Researcher: A loop proline, with aspartates nearby, marks the site on our target, a CdiI immunity protein domain-containing protein from Pseudomonadota.

The target sequence is: MEEFDPELGFKVMFRFLEKYYEMTGADDIGTLLGSMNTNLFADGRPADPAIWEDWLDAVREVSKVD

The starting minibinder, 80 residues long, is: MSVREAKREIRRFFYRKLREYEAAARTPEARKRVRFMQYRVGRFLEYIEGVESLRELEELKDSALYVLNLLASVWAENNQ

Here is the predicted structure of the unmutated complex.
């Protein structure tokens, strides 16, 4: 696999934050996880559709490596 | 109802809810939470500008409301 998979990365971050939420009960992490939740639409989009665009912006920013 | 009219009604719906949360906010933290809700609603309204399906708009409205209600639960905990 030669390219970063944004969908996989999104799921990885969800699982990572899920563990932190279990440990902390932090409300902001809980609402973020709810906004990222992909189980509400058959096509797998997040509950907050704009959060996917924010995610892609972050992926592009991190992927800017010389 | 046209797609344009549907978008206007969605905008009215969410701004009405935001005004209700803002009017009911009794603490600085609750007001901070309203500002974040306003930010996320704004991003949502930008997102739907490109949508041309009434069915999709209805689904997106339902999902955005779900997200707003998540944020409102934290707002309520900070409004005591």
């Amino acid at each position: 696999m030669e390219e970063f998979d944004p969908e996989l990365g999104f799921k990885v971050m969800f699982r990572f934050l899920e563990k932190y939420y279990e440990m902390t009960g932090a409300d902001d992490i809980g609402t973020l996880l709810g906004s990222m939740n992909t189980n509400l639409f058959a096509d797998g989009r997040p509950a907050d559709p704009a959060i996917w665009e924010d995610w892609l912006d972050a992926v592009r920013e991190v992927s800017k490596v010389d | 109802m046209s797609v344009r009219e549907a978008k206007r009604e969605i905008r009215r719906f969410f701004y009405r809810k935001l005004r209700e949360y803002e009017a009911a906010a009794r603490t600085p933290e609750a007001r901070k939470r309203v500002r974040f809700m306003q930010y996320r609603v704004g991003r949502f309204l930008e997102y739907i500008e490109g949508v041309e399906s009434l069915r999709e708009l209805e689904e997106l409205k339902d999902s955005a409301l779900y997200v707003l209600n998540l944020l409102a639960s934290v707002w309520a905990e900070n409004n005591q």

How do they meet?

Modeller: All structures and outcomes here are computed, with no affinity measured. The binder uses helices 2 and 3. Its F44, Y47 and L60 surround that proline, target P49, while its R33, R40 and R43 form salt bridges with target aspartates. Every mutation is in the binder, and each variant is compared with the reference, the best design so far.

Researcher: What does Y47W do?

Modeller: It ranks far lower. Y47, on helix 2, rests against target P49, whereas the tryptophan variant has no reliable placement on the target. The larger ring may not fit there.

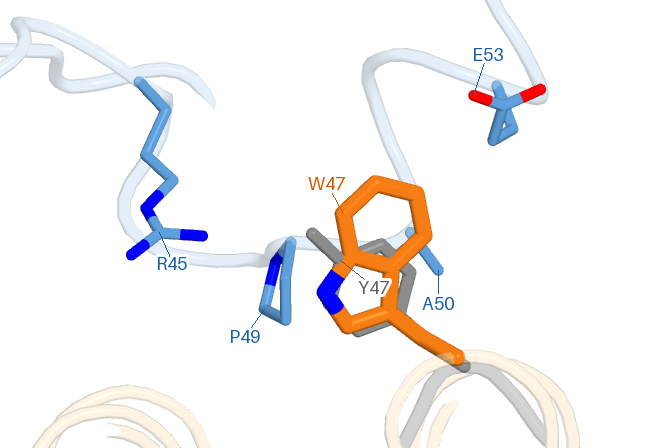
Y47W beside target P49 and A50, with the old side chain gray, the new one orange and target residues blue. These views use one predicted model apiece and draw its polar contacts as dashes; the text counts only contacts that most of the models share.

Researcher: And S63V, on helix 3?

Modeller: Predicted binding is much weaker. S63 touches target F41 and hydrogen bonds to the backbone of target A47. Valine replaces the hydroxyl with branched, nonpolar bulk, which could explain why its binding mode is uncertain.

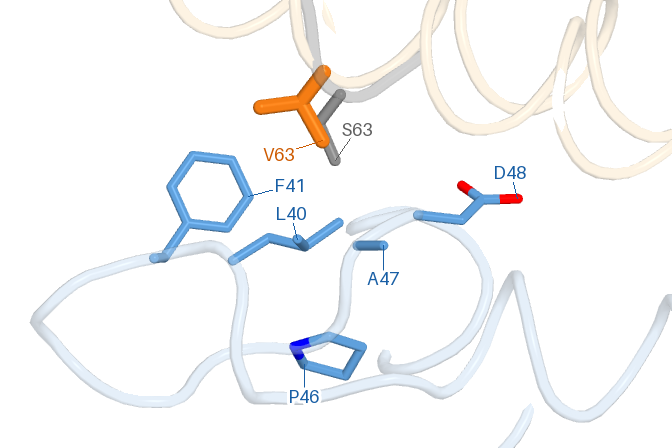
S63V near target F41 and A47.

Researcher: How about L60F/L70V?

Modeller: That is a far poorer predicted binder. These helix 3 leucines meet separate patches, L60 at target P49 and L70 at target T31 and G34. With one enlarged and the other shortened, no dependable complex emerges, and neither mutation can be singled out.

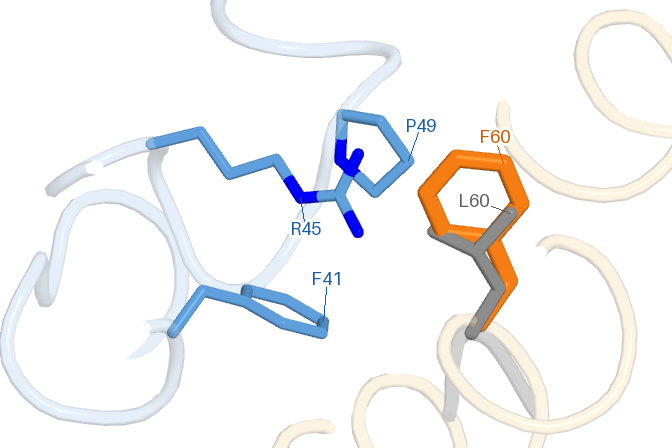
L60F with target F41, R45 and P49.

Researcher: What happens with L71R/V74D?

Modeller: It ranks much lower. On helix 3, L71 grazes target T31 and V74 lies against target D27. The variant's contacts are uncertain. An aspartate near D27 may be repelled, though the arginine could also contribute.

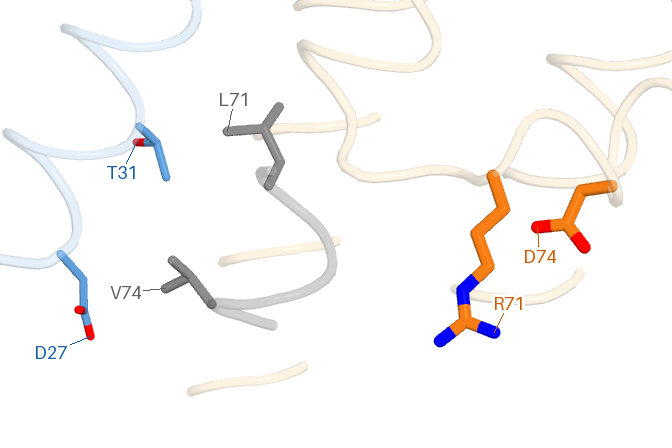
L71R/V74D laid onto the earlier design's pose, near target D27 and T31.

Researcher: And R40K/Y47F, on helix 2?

Modeller: The pair is predicted to bind far more weakly. R40 bridges to target D48 and D54, and Y47 meets target P49. Lysine keeps the charge but lacks arginine's broad hydrogen-bonding group, while phenylalanine keeps the ring without its hydroxyl. Either loss might explain why the variant finds no convincing position.

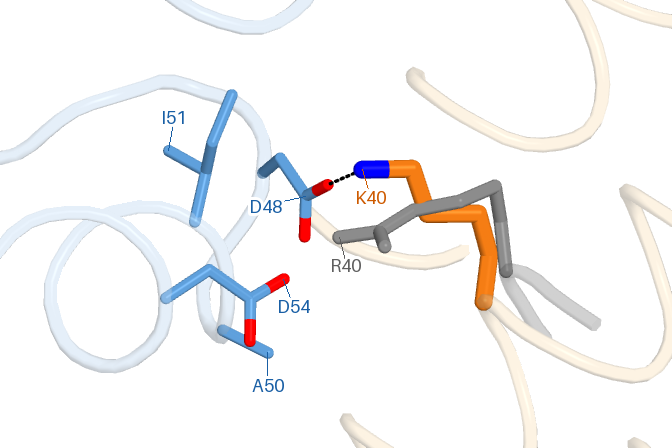
R40K with target D48 and D54.

Researcher: Where does F44E/Y47L rank?

Modeller: Far lower. Both original helix 2 rings lie against target P49, and their replacements cannot be placed reliably. A glutamate probably sits poorly by a nonpolar proline and acidic target D48, but its effect is not separated from the leucine's.

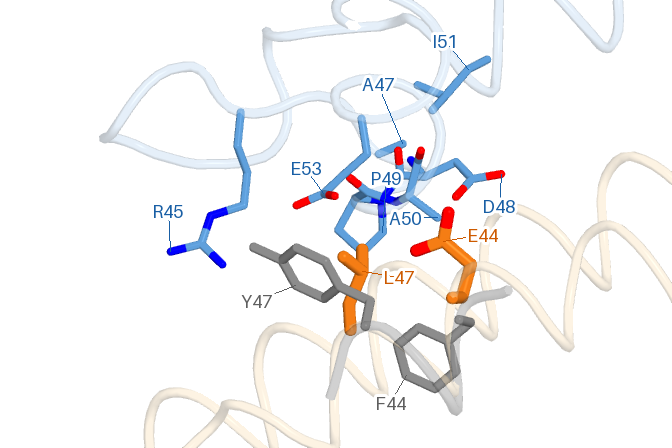
F44E/Y47L laid onto the earlier design's pose, around target D48 and P49.

Researcher: What about E59W?

Modeller: The ranking is essentially unchanged, so the starting design remains the reference. E59, on helix 3, only brushes target F41, and tryptophan makes no lasting contact. Its large ring apparently finds nothing to settle against.

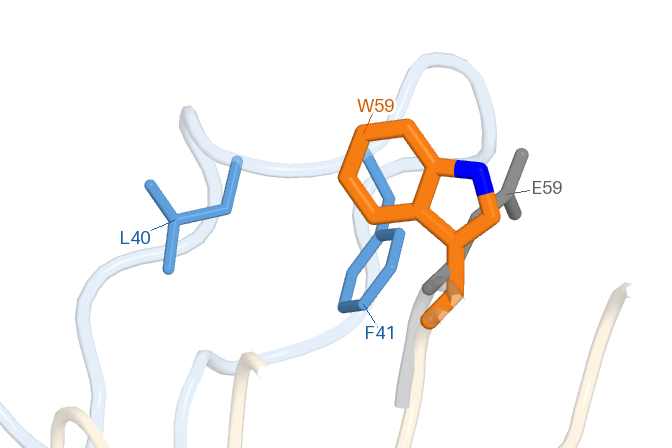
E59W near target L40 and F41.

Researcher: And A64M?

Modeller: It is predicted to bind more tightly and becomes the reference. A64, on helix 3, scarcely reaches target A47, whereas methionine lies against target D48. The longer, flexible side chain plausibly fills space beside the target loop.

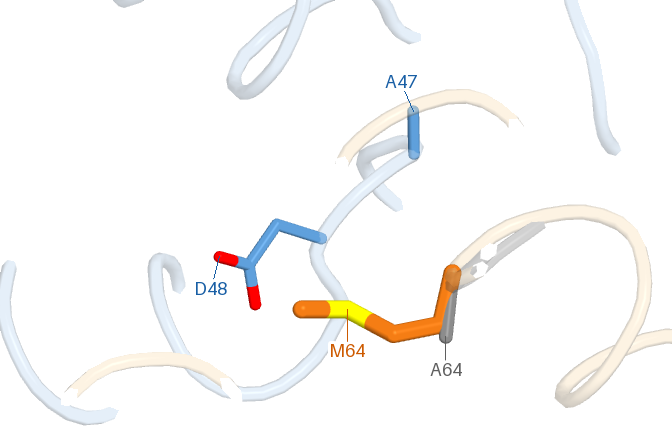
A64M beside target A47 and D48.

Researcher: With M64 in place, what does L60D/S63M do?

Modeller: It makes a much poorer predicted binder. In this reference, L60 contacts target F41, R45 and P49, while S63 meets F41 and the A47 backbone. The variant has no trustworthy placement. Putting charge into a largely nonpolar patch could be responsible, as could losing the serine's hydrogen bond.

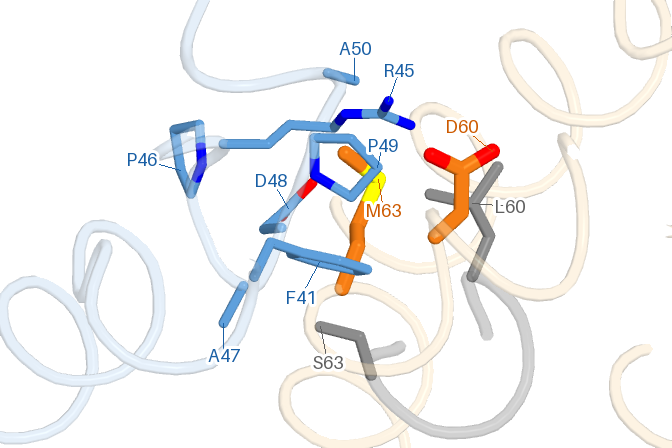
L60D/S63M laid onto the earlier design's pose, near target F41, A47 and P49.

Researcher: How does R33W fare?

Modeller: It ranks lower. R33, on helix 2, forms a salt bridge with target D28. Tryptophan still touches D28, but that contact seems not to make up for the lost charge pairing.

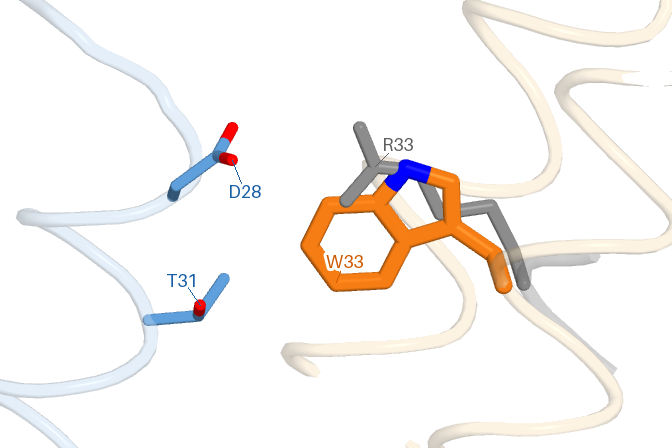
R33W with target D28 and T31.

Researcher: And R33F?

Modeller: That variant is predicted to bind much more weakly. The bridge to target D28 goes, and phenylalanine holds no consistent contact in its place. Binder V74 also loses touch with target D27, suggesting that the disturbance spreads to helix 3.

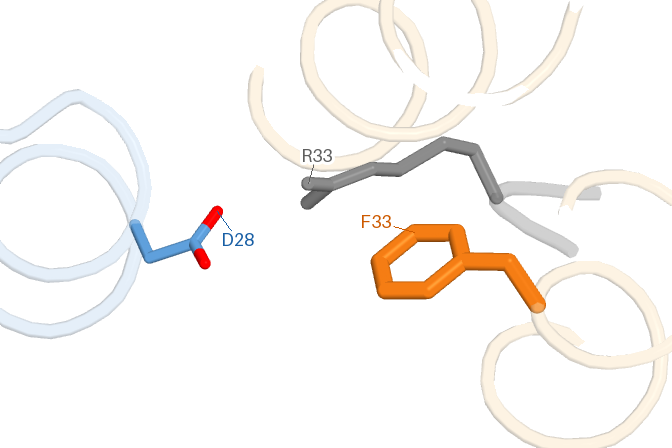
R33F near target D28.

Researcher: What about R43I?

Modeller: It ranks far lower. R43, on helix 2, pairs with target D54. Isoleucine is shorter and uncharged, so it cannot make that salt bridge, which may be why the modelled complex becomes unreliable.

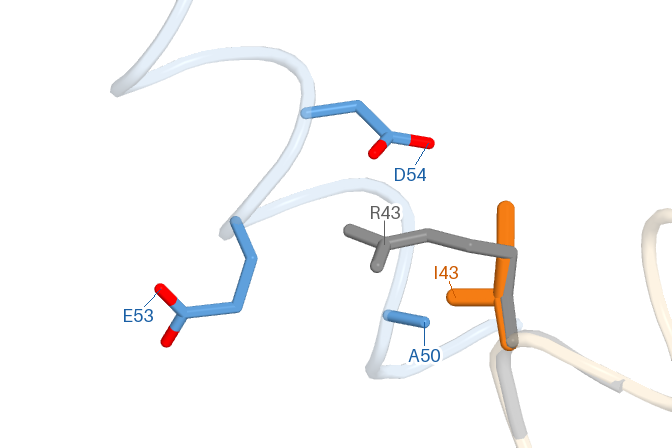
R43I laid onto the earlier design's pose, near target E53 and D54.

Researcher: What does L70N do?

Modeller: Predicted binding is about the same, and the reference keeps leucine. L70 rests on target T31 and G34, while asparagine only skims them. Close nonpolar contact here appears to be dispensable.

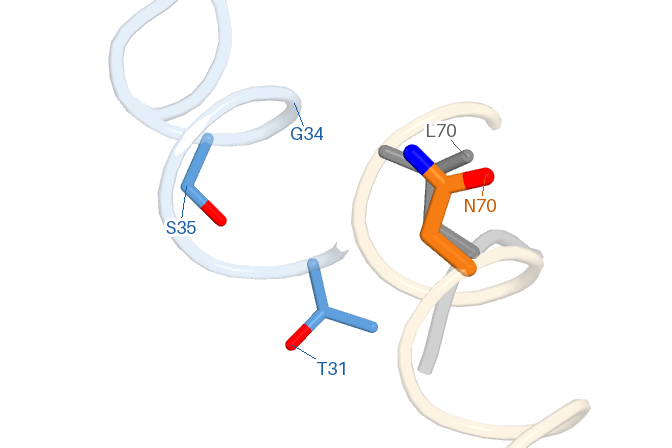
L70N with target T31, G34 and S35.

Researcher: And K32R/E77R?

Modeller: This is a better predicted binder, and both mutations join A64M in the reference. On helix 3, E77 puts a negative charge close to target D27, whereas R77 forms a salt bridge with it. Position 32, on helix 2, has no persistent target contact either way. Turning repulsion into attraction is the likelier explanation, although no variant isolates it.

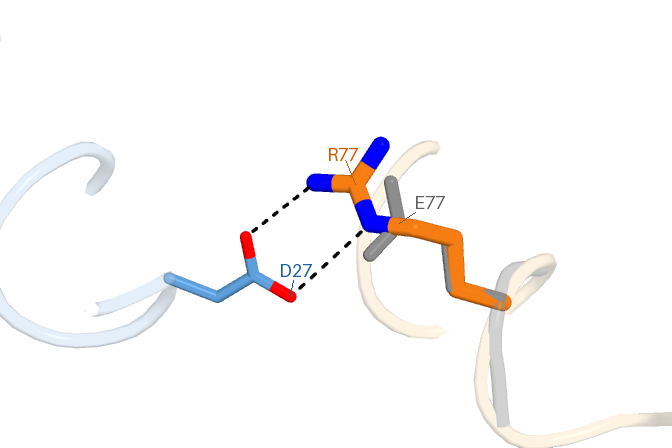
E77R beside target D27.

Researcher: How does R33K/W75A compare?

Modeller: It ranks lower. Lysine preserves the bridge to target D28, and position 75, on helix 3, makes no sustained target contact before or after. The contacts do not explain the drop, and either mutation may cause it.

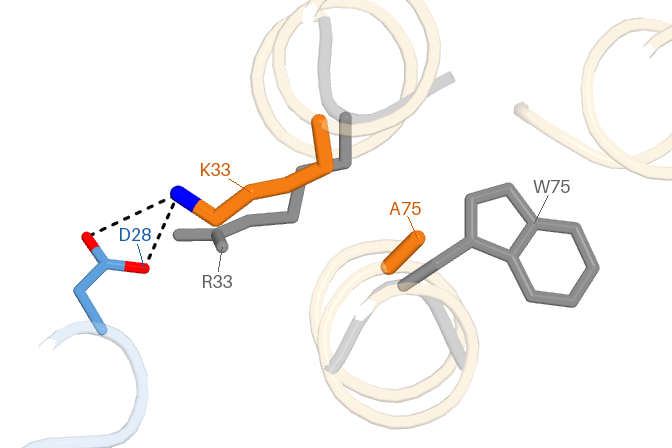
R33K/W75A with target D28.

Researcher: What does R33W do in this reference?

Modeller: Predicted binding is far weaker. Tryptophan again lies against target D28 in place of the salt bridge. Binder R77 gains a packing contact with target D27, but apparently that cannot compensate.

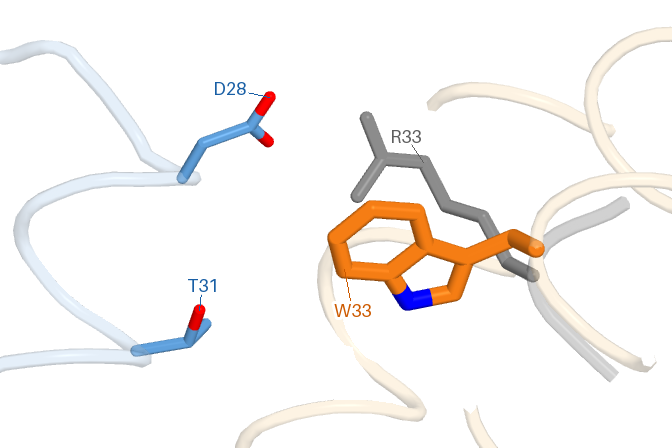
R33W near target D28 and T31.

Researcher: And F44M?

Modeller: It ranks higher and is carried into the reference. F44 contacts target P49, while methionine reaches both D48 and P49. Binder M64 also gains contact with P49, though binder Y47 loses target A50 and binder V67 loses target S35. A flexible chain may let the helices settle better around the proline.

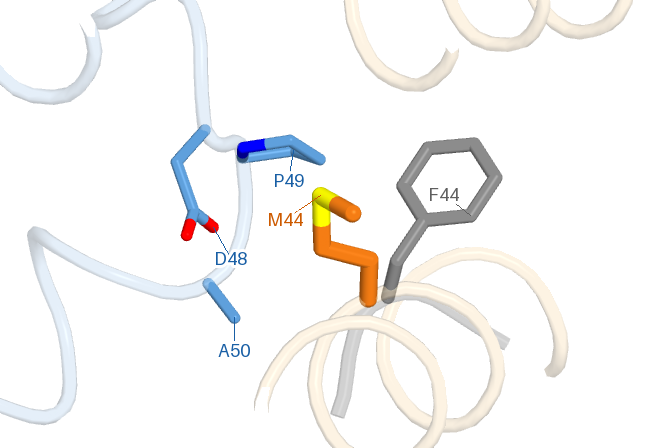
F44M among target D48, P49 and A50.

Researcher: With M44 present, how does R33W fare?

Modeller: It is a poorer predicted binder. Once more, the salt bridge to target D28 gives way to simple packing, consistent with that aspartate preferring a positive partner.

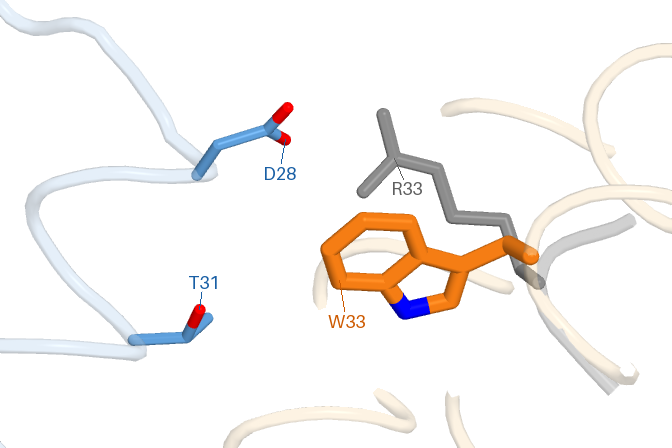
R33W beside target D28 and T31.

Researcher: Which design is best overall?

Modeller: The one carrying K32R/F44M/A64M/E77R, which ranks far higher than the start and has a confidently predicted interface.

Its sequence is: MSVREAKREIRRFFYRKLREYEAAARTPEARRRVRFMQYRVGRMLEYIEGVESLRELEELKDSMLYVLNLLASVWARNNQ

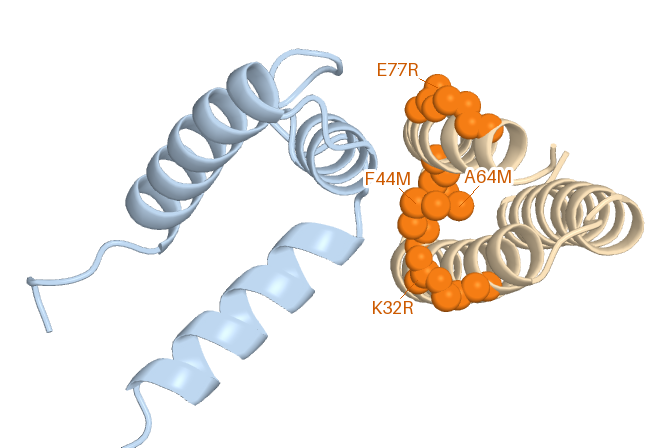
The whole final complex, with the target pale blue, the binder pale orange and side chains that differ from the start as orange spheres.

Researcher: What does this target want from a binder?

Modeller: The predictions favor positive side chains facing its aspartates: binder R33 at target D28, R40 at D48 and D54, R43 at D54, and R77 at D27. The evidence for R40 and R77 comes from paired mutations.

Around target P49, they favor flexible, nonpolar methionines at binder positions 44 and 64, alongside the retained Y47 and L60. Position 63 suits a small serine that can hydrogen bond to the target's A47 backbone. Binder positions 59 and 70 look more tolerant, at least of tryptophan and asparagine respectively.

The predictions argue against aromatic rings at binder position 33, isoleucine at 43, tryptophan at 47 and valine at 63. Acidic residues at 44, 60 and 74 also look unfavorable, though each appears only together with another mutation.